User: The target is a thioredoxin from Bacillota: MKGVTTKTFDKEITSYRASVVRFWAPWCMPCKQLAGVISRVLPDLESRYRGQINFLQVNVDEEGELAQKFGIMTLPTVIGFSGANPIERFTGRTEDEFVKWVHRVAQRAGIAD

The starting minibinder is: MRERLRELRRLAREYAKRSPGYKPKIVLWKDGTAEIWLVPRPGQPGLTKALLLDSFKDLDELERWIRARV

Folding the sequences together gives this model.
Amino acid sequence: MKGVTTKTFDKEITSYRASVVRFWAPWCMPCKQLAGVISRVLPDLESRYRGQINFLQVNVDEEGELAQKFGIMTLPTVIGFSGANPIERFTGRTEDEFVKWVHRVAQRAGIAD
Amino acid sequence: MRERLRELRRLAREYAKRSPGYKPKIVLWKDGTAEIWLVPRPGQPGLTKALLLDSFKDLDELERWIRARV
Repeated sequence: MKGVTTKTFDKEITSYRASVVRFWAPWCMPCKQLAGVISRVLPDLESRYRGQINFLQVNVDEEGELAQKFGIMTLPTVIGFSGANPIERFTGRTEDEFVKWVHRVAQRAGIAD
Repeated sequence: MRERLRELRRLAREYAKRSPGYKPKIVLWKDGTAEIWLVPRPGQPGLTKALLLDSFKDLDELERWIRARV
């Protein structure tokens, strides 16, 4: 996942039809566990959605303003965007759940097939 | 400031005993604001998220908050 900052976030989120944004912190062990789950399926998802879905991450230890903007009260938090509009949060824990959720975000953002 | 943070962390640990399986994390921002989180300890497979307890405009507010609860 591509790291973004408060300064780069708006450009990155508006550059794609959809985006998946993971909020995390270095001190958050559950964040590291979810990163492992995502990393195992991310190459296939990036290949399938090349040019359509941007996969982004925000370190809330460094980007507190972004965490406040999106009301981040739990970590990890993963949000699906259609353009600049947040549309759905991921609440699952498994690889299969994440893949299915990304497909749903794509559908809701108007990405064909 | 080191002694103050050490005491605040001690109080936070005392408070966190109410939430088995968690440890506290105090986050200080450059603008002087602060946060307290509950973070799952290692070996807690059912605890899958770190939780924000509260945010504070400064350490004085955080200290008053925690001392009222321990």

Where do they meet?

Expert: All structures and outcomes here are model predictions, untested by experiment. The site is mostly loops. Binder Lys25, Val27, Trp37 and Val39 surround target Trp27, with Trp37 also touching target Met73, Thr74 and Leu75. Binder Ala50 and Leu52 form backbone-to-backbone hydrogen bonds with target Leu75 and Met73, respectively. Binder Trp29 meets target Asp61 and Gly64, Pro40 meets target Pro30, and Thr48 meets target Arg93.

User: Is Lys49Asn with Leu51Ile worth pursuing?

Expert: No, it is predicted to bind worse than the start, our baseline. Binder loop residue Lys49 lies against target Thr74 and Leu75 and hydrogen-bonds to target Pro76's backbone, while Leu51 only grazes the target. The variant has no reliable pose, so the cause is unclear.

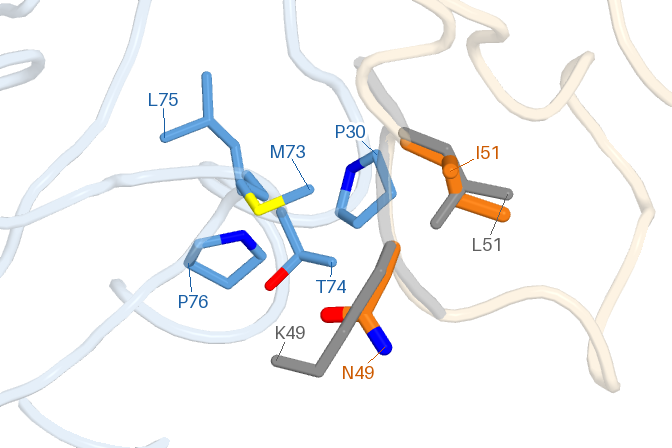
Lys49Asn and Leu51Ile near target Met73 to Pro76, with old side chains gray, new ones orange and target residues blue. Dashes in these pictures mark polar contacts in a single prediction; the text counts only contacts that most of the models share.

User: Would Ala50Leu with Leu52Val bind more weakly or more strongly?

Expert: Much more weakly, the model predicts. Both binder positions supply backbone hydrogen bonds, which different side chains might disturb, but the design cannot be placed confidently.

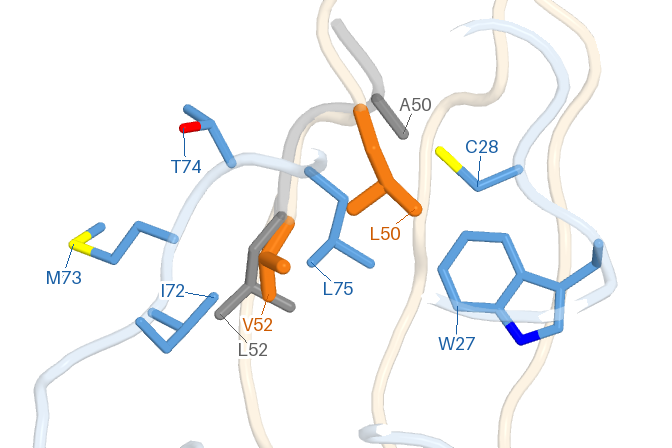
Ala50Leu and Leu52Val, overlaid on the baseline pose near target Trp27, Met73 and Leu75.

User: Does Lys49Val with Ala50Asn compromise recognition?

Expert: Yes, predicted recognition suffers badly. Valine's side chain cannot replace lysine's hydrogen bond, and asparagine may crowd the loop beside target Leu75. Without a dependable pose, this remains inference.

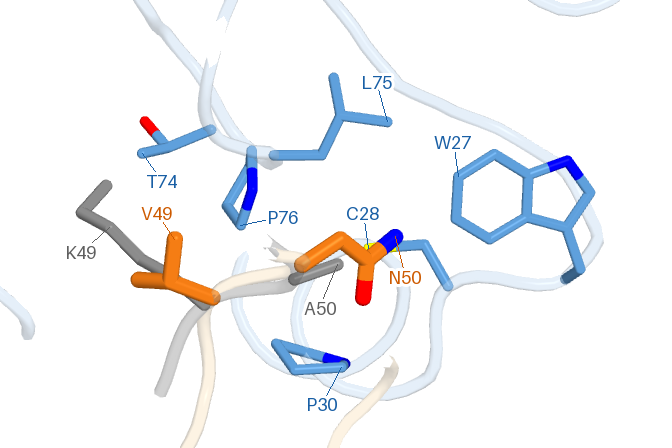
Lys49Val and Ala50Asn, overlaid on the baseline pose near target Thr74, Leu75 and Pro76.

User: Could Ala50Pro with Leu52Phe boost binding?

Expert: No, expected binding drops sharply. No trustworthy pose emerges, though proline lacks an amide hydrogen and could disrupt backbone pairing with target Leu75.

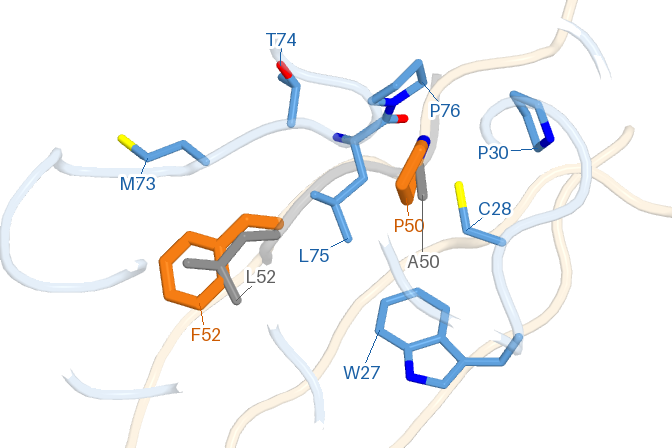
Ala50Pro and Leu52Phe, overlaid on the baseline pose near target Met73 and Leu75.

User: Is Lys25Arg with Leu52Glu worth pursuing?

Expert: No, modelled binding is far worse. Arginine keeps the positive charge near target Trp27, whereas glutamate puts a charge where leucine touches nonpolar target Met73. That may be costly, but the new contacts are uncertain.

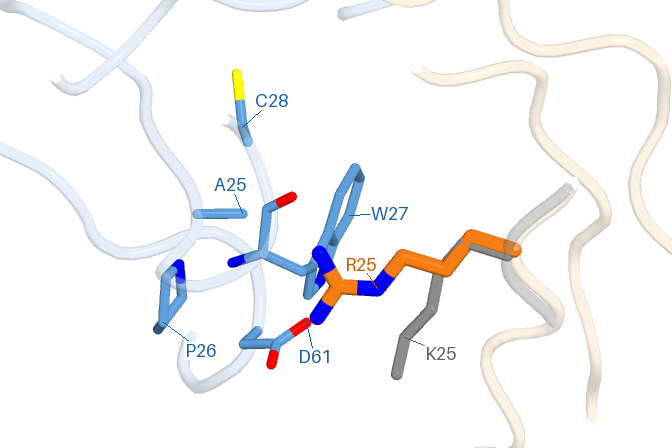
Lys25Arg, overlaid on the baseline pose near target Trp27.

User: Would Trp29Arg with Asp54Glu weaken or strengthen binding?

Expert: It greatly strengthens predicted binding and becomes the baseline. On the binder's first strand, tryptophan simply rests against the target. Arginine keeps contact with target Gly64 and donates hydrogen bonds to the backbone of target Val60 and Asp61. That probably explains the gain, since binder position 54 makes no lasting contact either way, though neither mutation is tried alone.

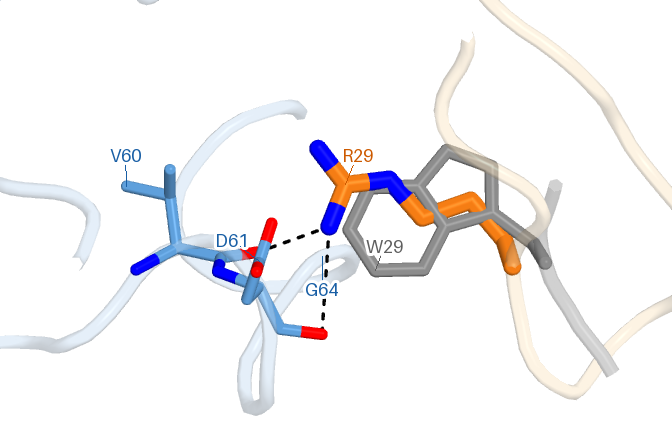
Trp29Arg beside target Val60, Asp61 and Gly64.

User: Does Arg29Phe with Leu52Ala compromise recognition?

Expert: Yes, computed recognition declines. Phenylalanine touches target Asp61 and Gly64 but loses arginine's hydrogen bonds, a plausible cause. Binder Ala52, though smaller, still touches and pairs with target Met73.

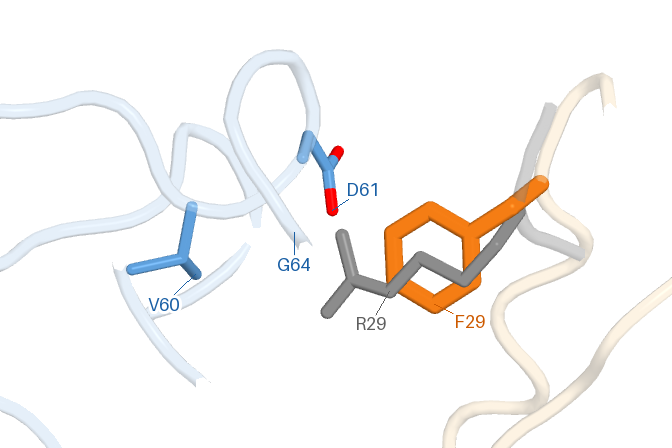
Arg29Phe beside target Val60, Asp61 and Gly64.

User: Could Thr48Trp with Lys49Asn boost affinity?

Expert: Yes, predicted affinity rises, and both mutations join the baseline. Tryptophan keeps the loop's contact with target Arg93, perhaps improving it because aromatic rings attract cations. Asparagine largely gives up lysine's contacts, while binder Leu51 settles against target Thr74. Their contributions cannot be separated.

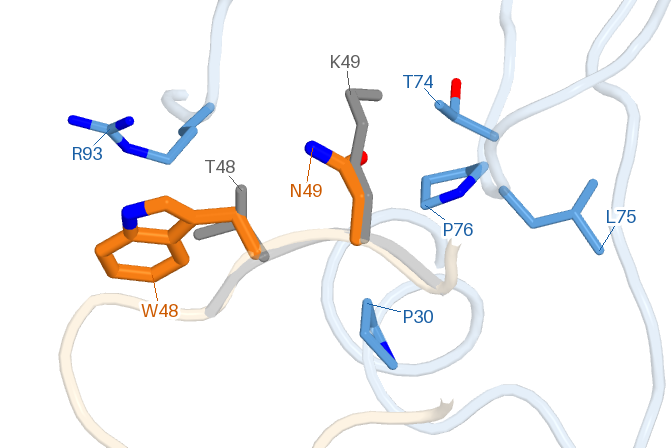
Thr48Trp and Lys49Asn near target Thr74, Pro76 and Arg93.

User: Is Asn49Tyr with Leu52Tyr worth pursuing?

Expert: No, it is expected to bind far worse. Bulky rings may disturb the segment that pairs with target Met73 and Leu75, but there is no reliable pose to show this.

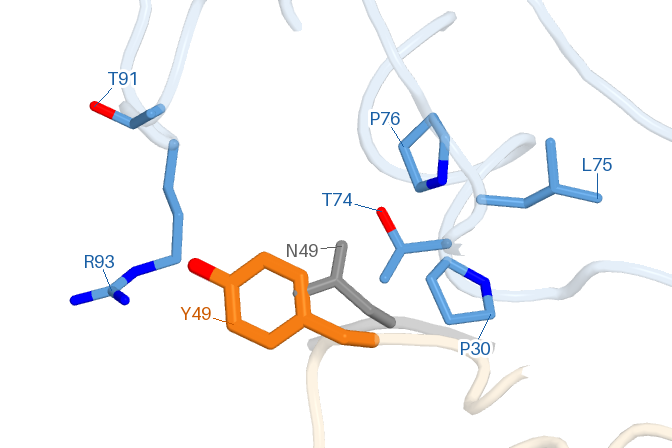
Asn49Tyr, overlaid on the baseline pose near target Thr74, Pro76 and Arg93.

User: Would Lys25Arg with Trp37Tyr bind more weakly or more strongly?

Expert: Far more weakly, by prediction. Both positions still touch target Trp27, and binder Ala50 joins them. However, the smaller tyrosine on the second strand loses target Met73 and Thr74, suggesting that tryptophan's breadth matters.

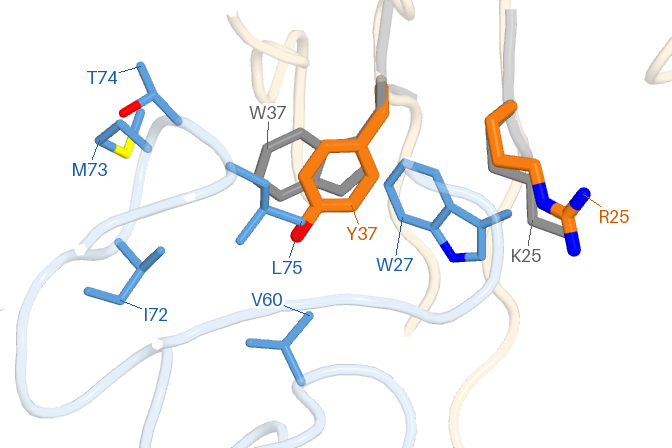
Trp37Tyr and Lys25Arg near target Trp27, Met73, Thr74 and Leu75.

User: Does Lys25His with Asn49Val compromise recognition?

Expert: No, predicted recognition is about level, so the baseline stays. Histidine adds a hydrogen bond to target Trp27, and valine sits closer against target Thr74 and Leu75, but binder Leu51 loses target Thr74. These changes may cancel.

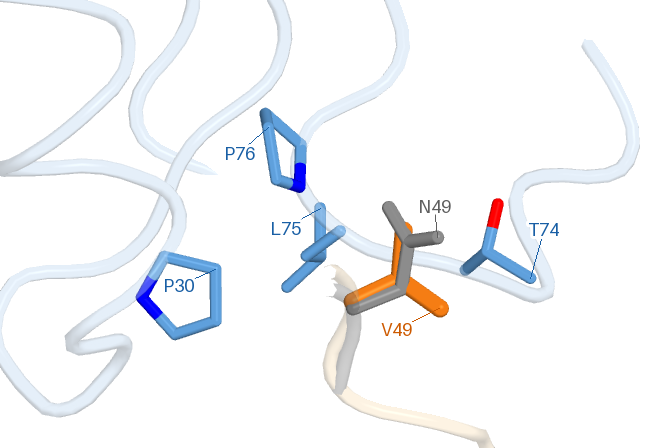
Asn49Val beside target Thr74 and Leu75.

User: Could Glu35Thr with Trp48Phe boost binding?

Expert: Yes, modelled binding improves, making this the baseline. Phenylalanine keeps contact with target Arg93, while binder position 35 has no steady contact before or after. Binder Val27 and Arg29 gain contacts with target Asp61, although Trp37 loses target Met73. Either mutation could drive this apparent resettling.

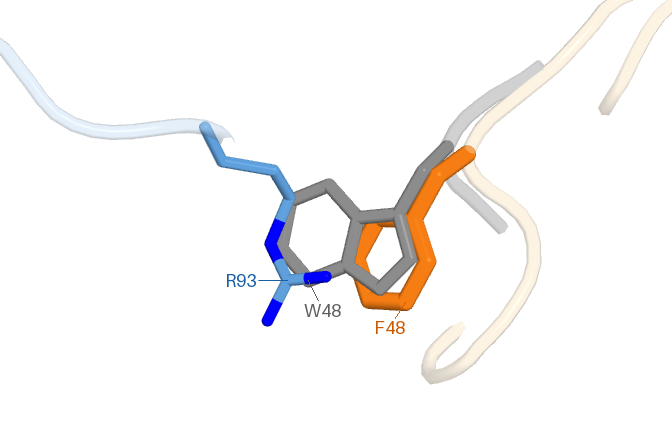
Trp48Phe beside target Arg93.

User: Is Arg29Lys with Ala50Leu worth pursuing?

Expert: No, predicted binding is far worse. Lysine keeps the charge but loses the hydrogen bonds to target Val60 and Asp61. Leucine keeps its backbone bond and reaches target Cys28 and Pro30, yet binder Val39 and Pro40 lose their contacts, as though its bulk props the interface open.

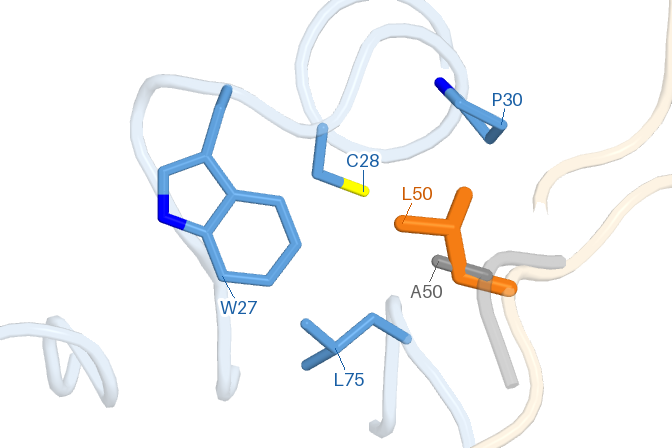
Ala50Leu among target Trp27, Cys28, Pro30 and Leu75.

User: Would Arg29Glu with Leu52Ile weaken or strengthen binding?

Expert: It greatly weakens computed binding. Glutamate cannot donate arginine's hydrogen bonds and may be repelled by target Asp61. Isoleucine preserves the contacts with target Met73, making glutamate the likelier cause.

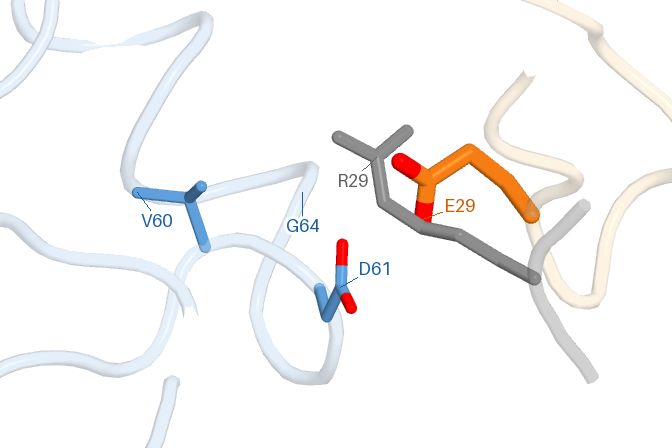
Arg29Glu near target Val60, Asp61 and Gly64.

User: Does Val39Glu with Asn49Leu compromise recognition?

Expert: No, expected recognition is roughly unchanged, and the baseline stands. Glutamate touches target Trp27 as valine does, perhaps through its methylene groups. Leucine gains firmer contact with target Thr74 without evident benefit.

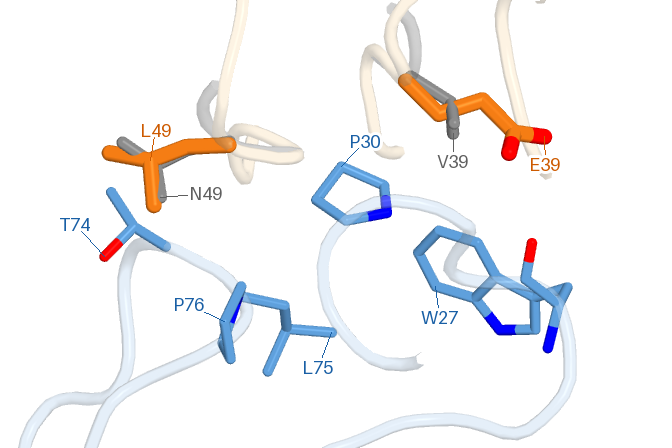
Asn49Leu and Val39Glu near target Thr74 and Trp27.

User: Could Phe48Leu with Leu52Glu boost affinity?

Expert: No, predicted affinity falls steeply. Contacts with target Arg93 and Met73 persist, although binder Pro40 leaves target Pro30. The contacts explain little; losing the ring beside arginine or placing a charge beside methionine could each hurt.

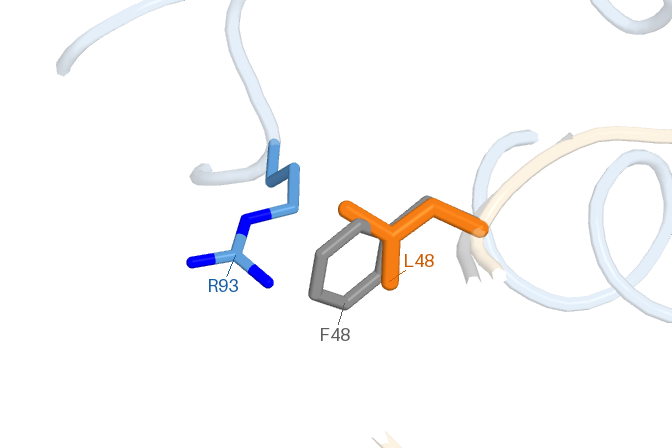
Phe48Leu beside target Arg93.

User: Is Lys25Thr with Phe48Asn worth pursuing?

Expert: No, it binds worse in the model. The smaller residues still touch target Trp27 and Arg93, respectively, but probably cover them less well. Binder Arg29 also loses its hydrogen bond to target Asp61, while Trp37 regains target Met73.

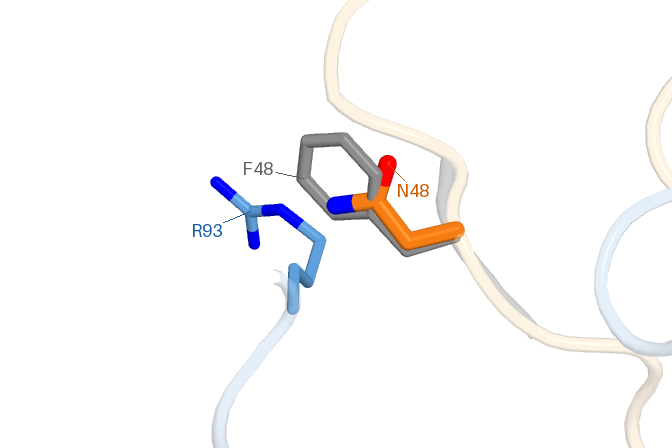
Phe48Asn beside target Arg93.

User: Would Trp37Ile with Ala50Val bind more weakly or more strongly?

Expert: Much more weakly, the model predicts. Isoleucine loses target Thr74 and Leu75, and valine keeps its backbone bond but shifts from target Trp27 to Pro30. Binder Lys25 also leaves target Trp27, while Arg29 trades its bond to target Val60 for a salt bridge with target Asp61. The central fit seems disrupted.

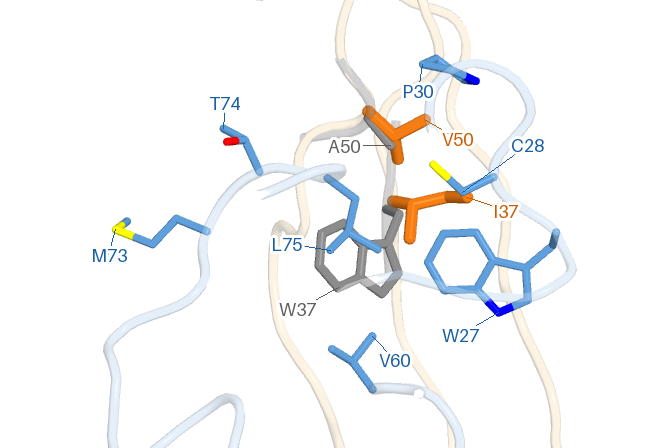
Ala50Val and Trp37Ile near target Trp27, Pro30, Thr74 and Leu75.

User: Which design is best overall?

Expert: The one carrying Trp29Arg, Glu35Thr, Thr48Phe, Lys49Asn and Asp54Glu, predicted to bind far better than the start: MRERLRELRRLAREYAKRSPGYKPKIVLRKDGTATIWLVPRPGQPGLFNALLLESFKDLDELERWIRARV

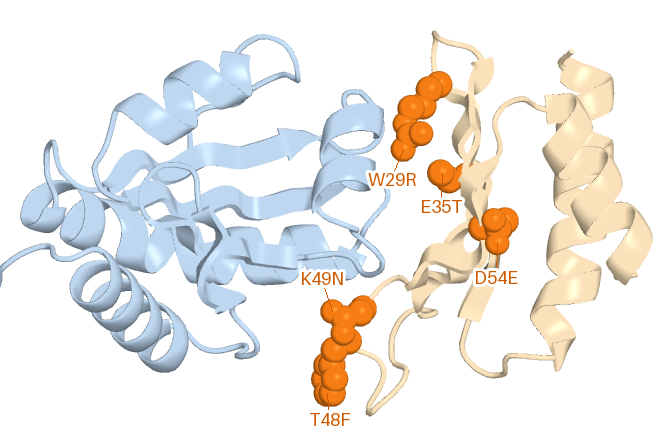
The final complex, with the target pale blue, the binder pale orange and side chains that differ from the start as orange spheres.

User: What does this target want from a binder?

Expert: Because mutations come in pairs, individual preferences are inferred. On the binder, the predictions favor arginine at 29 to bond with the backbone of target Val60 and Asp61, tryptophan at 37 to span target Trp27, Thr74 and Leu75, and an aromatic ring at 48 against target Arg93. They also favor a small alanine at 50 and a nonpolar leucine at 52, whose backbones pair with target Leu75 and Met73.

Binder positions 25, 27 and 39 complete the packing around target Trp27, with some latitude at 25 and 39, as at loop position 49. The predictions argue against enlarging Ala50, shrinking Trp37, replacing Arg29 even with lysine, or putting a negative charge or bulky ring at 52.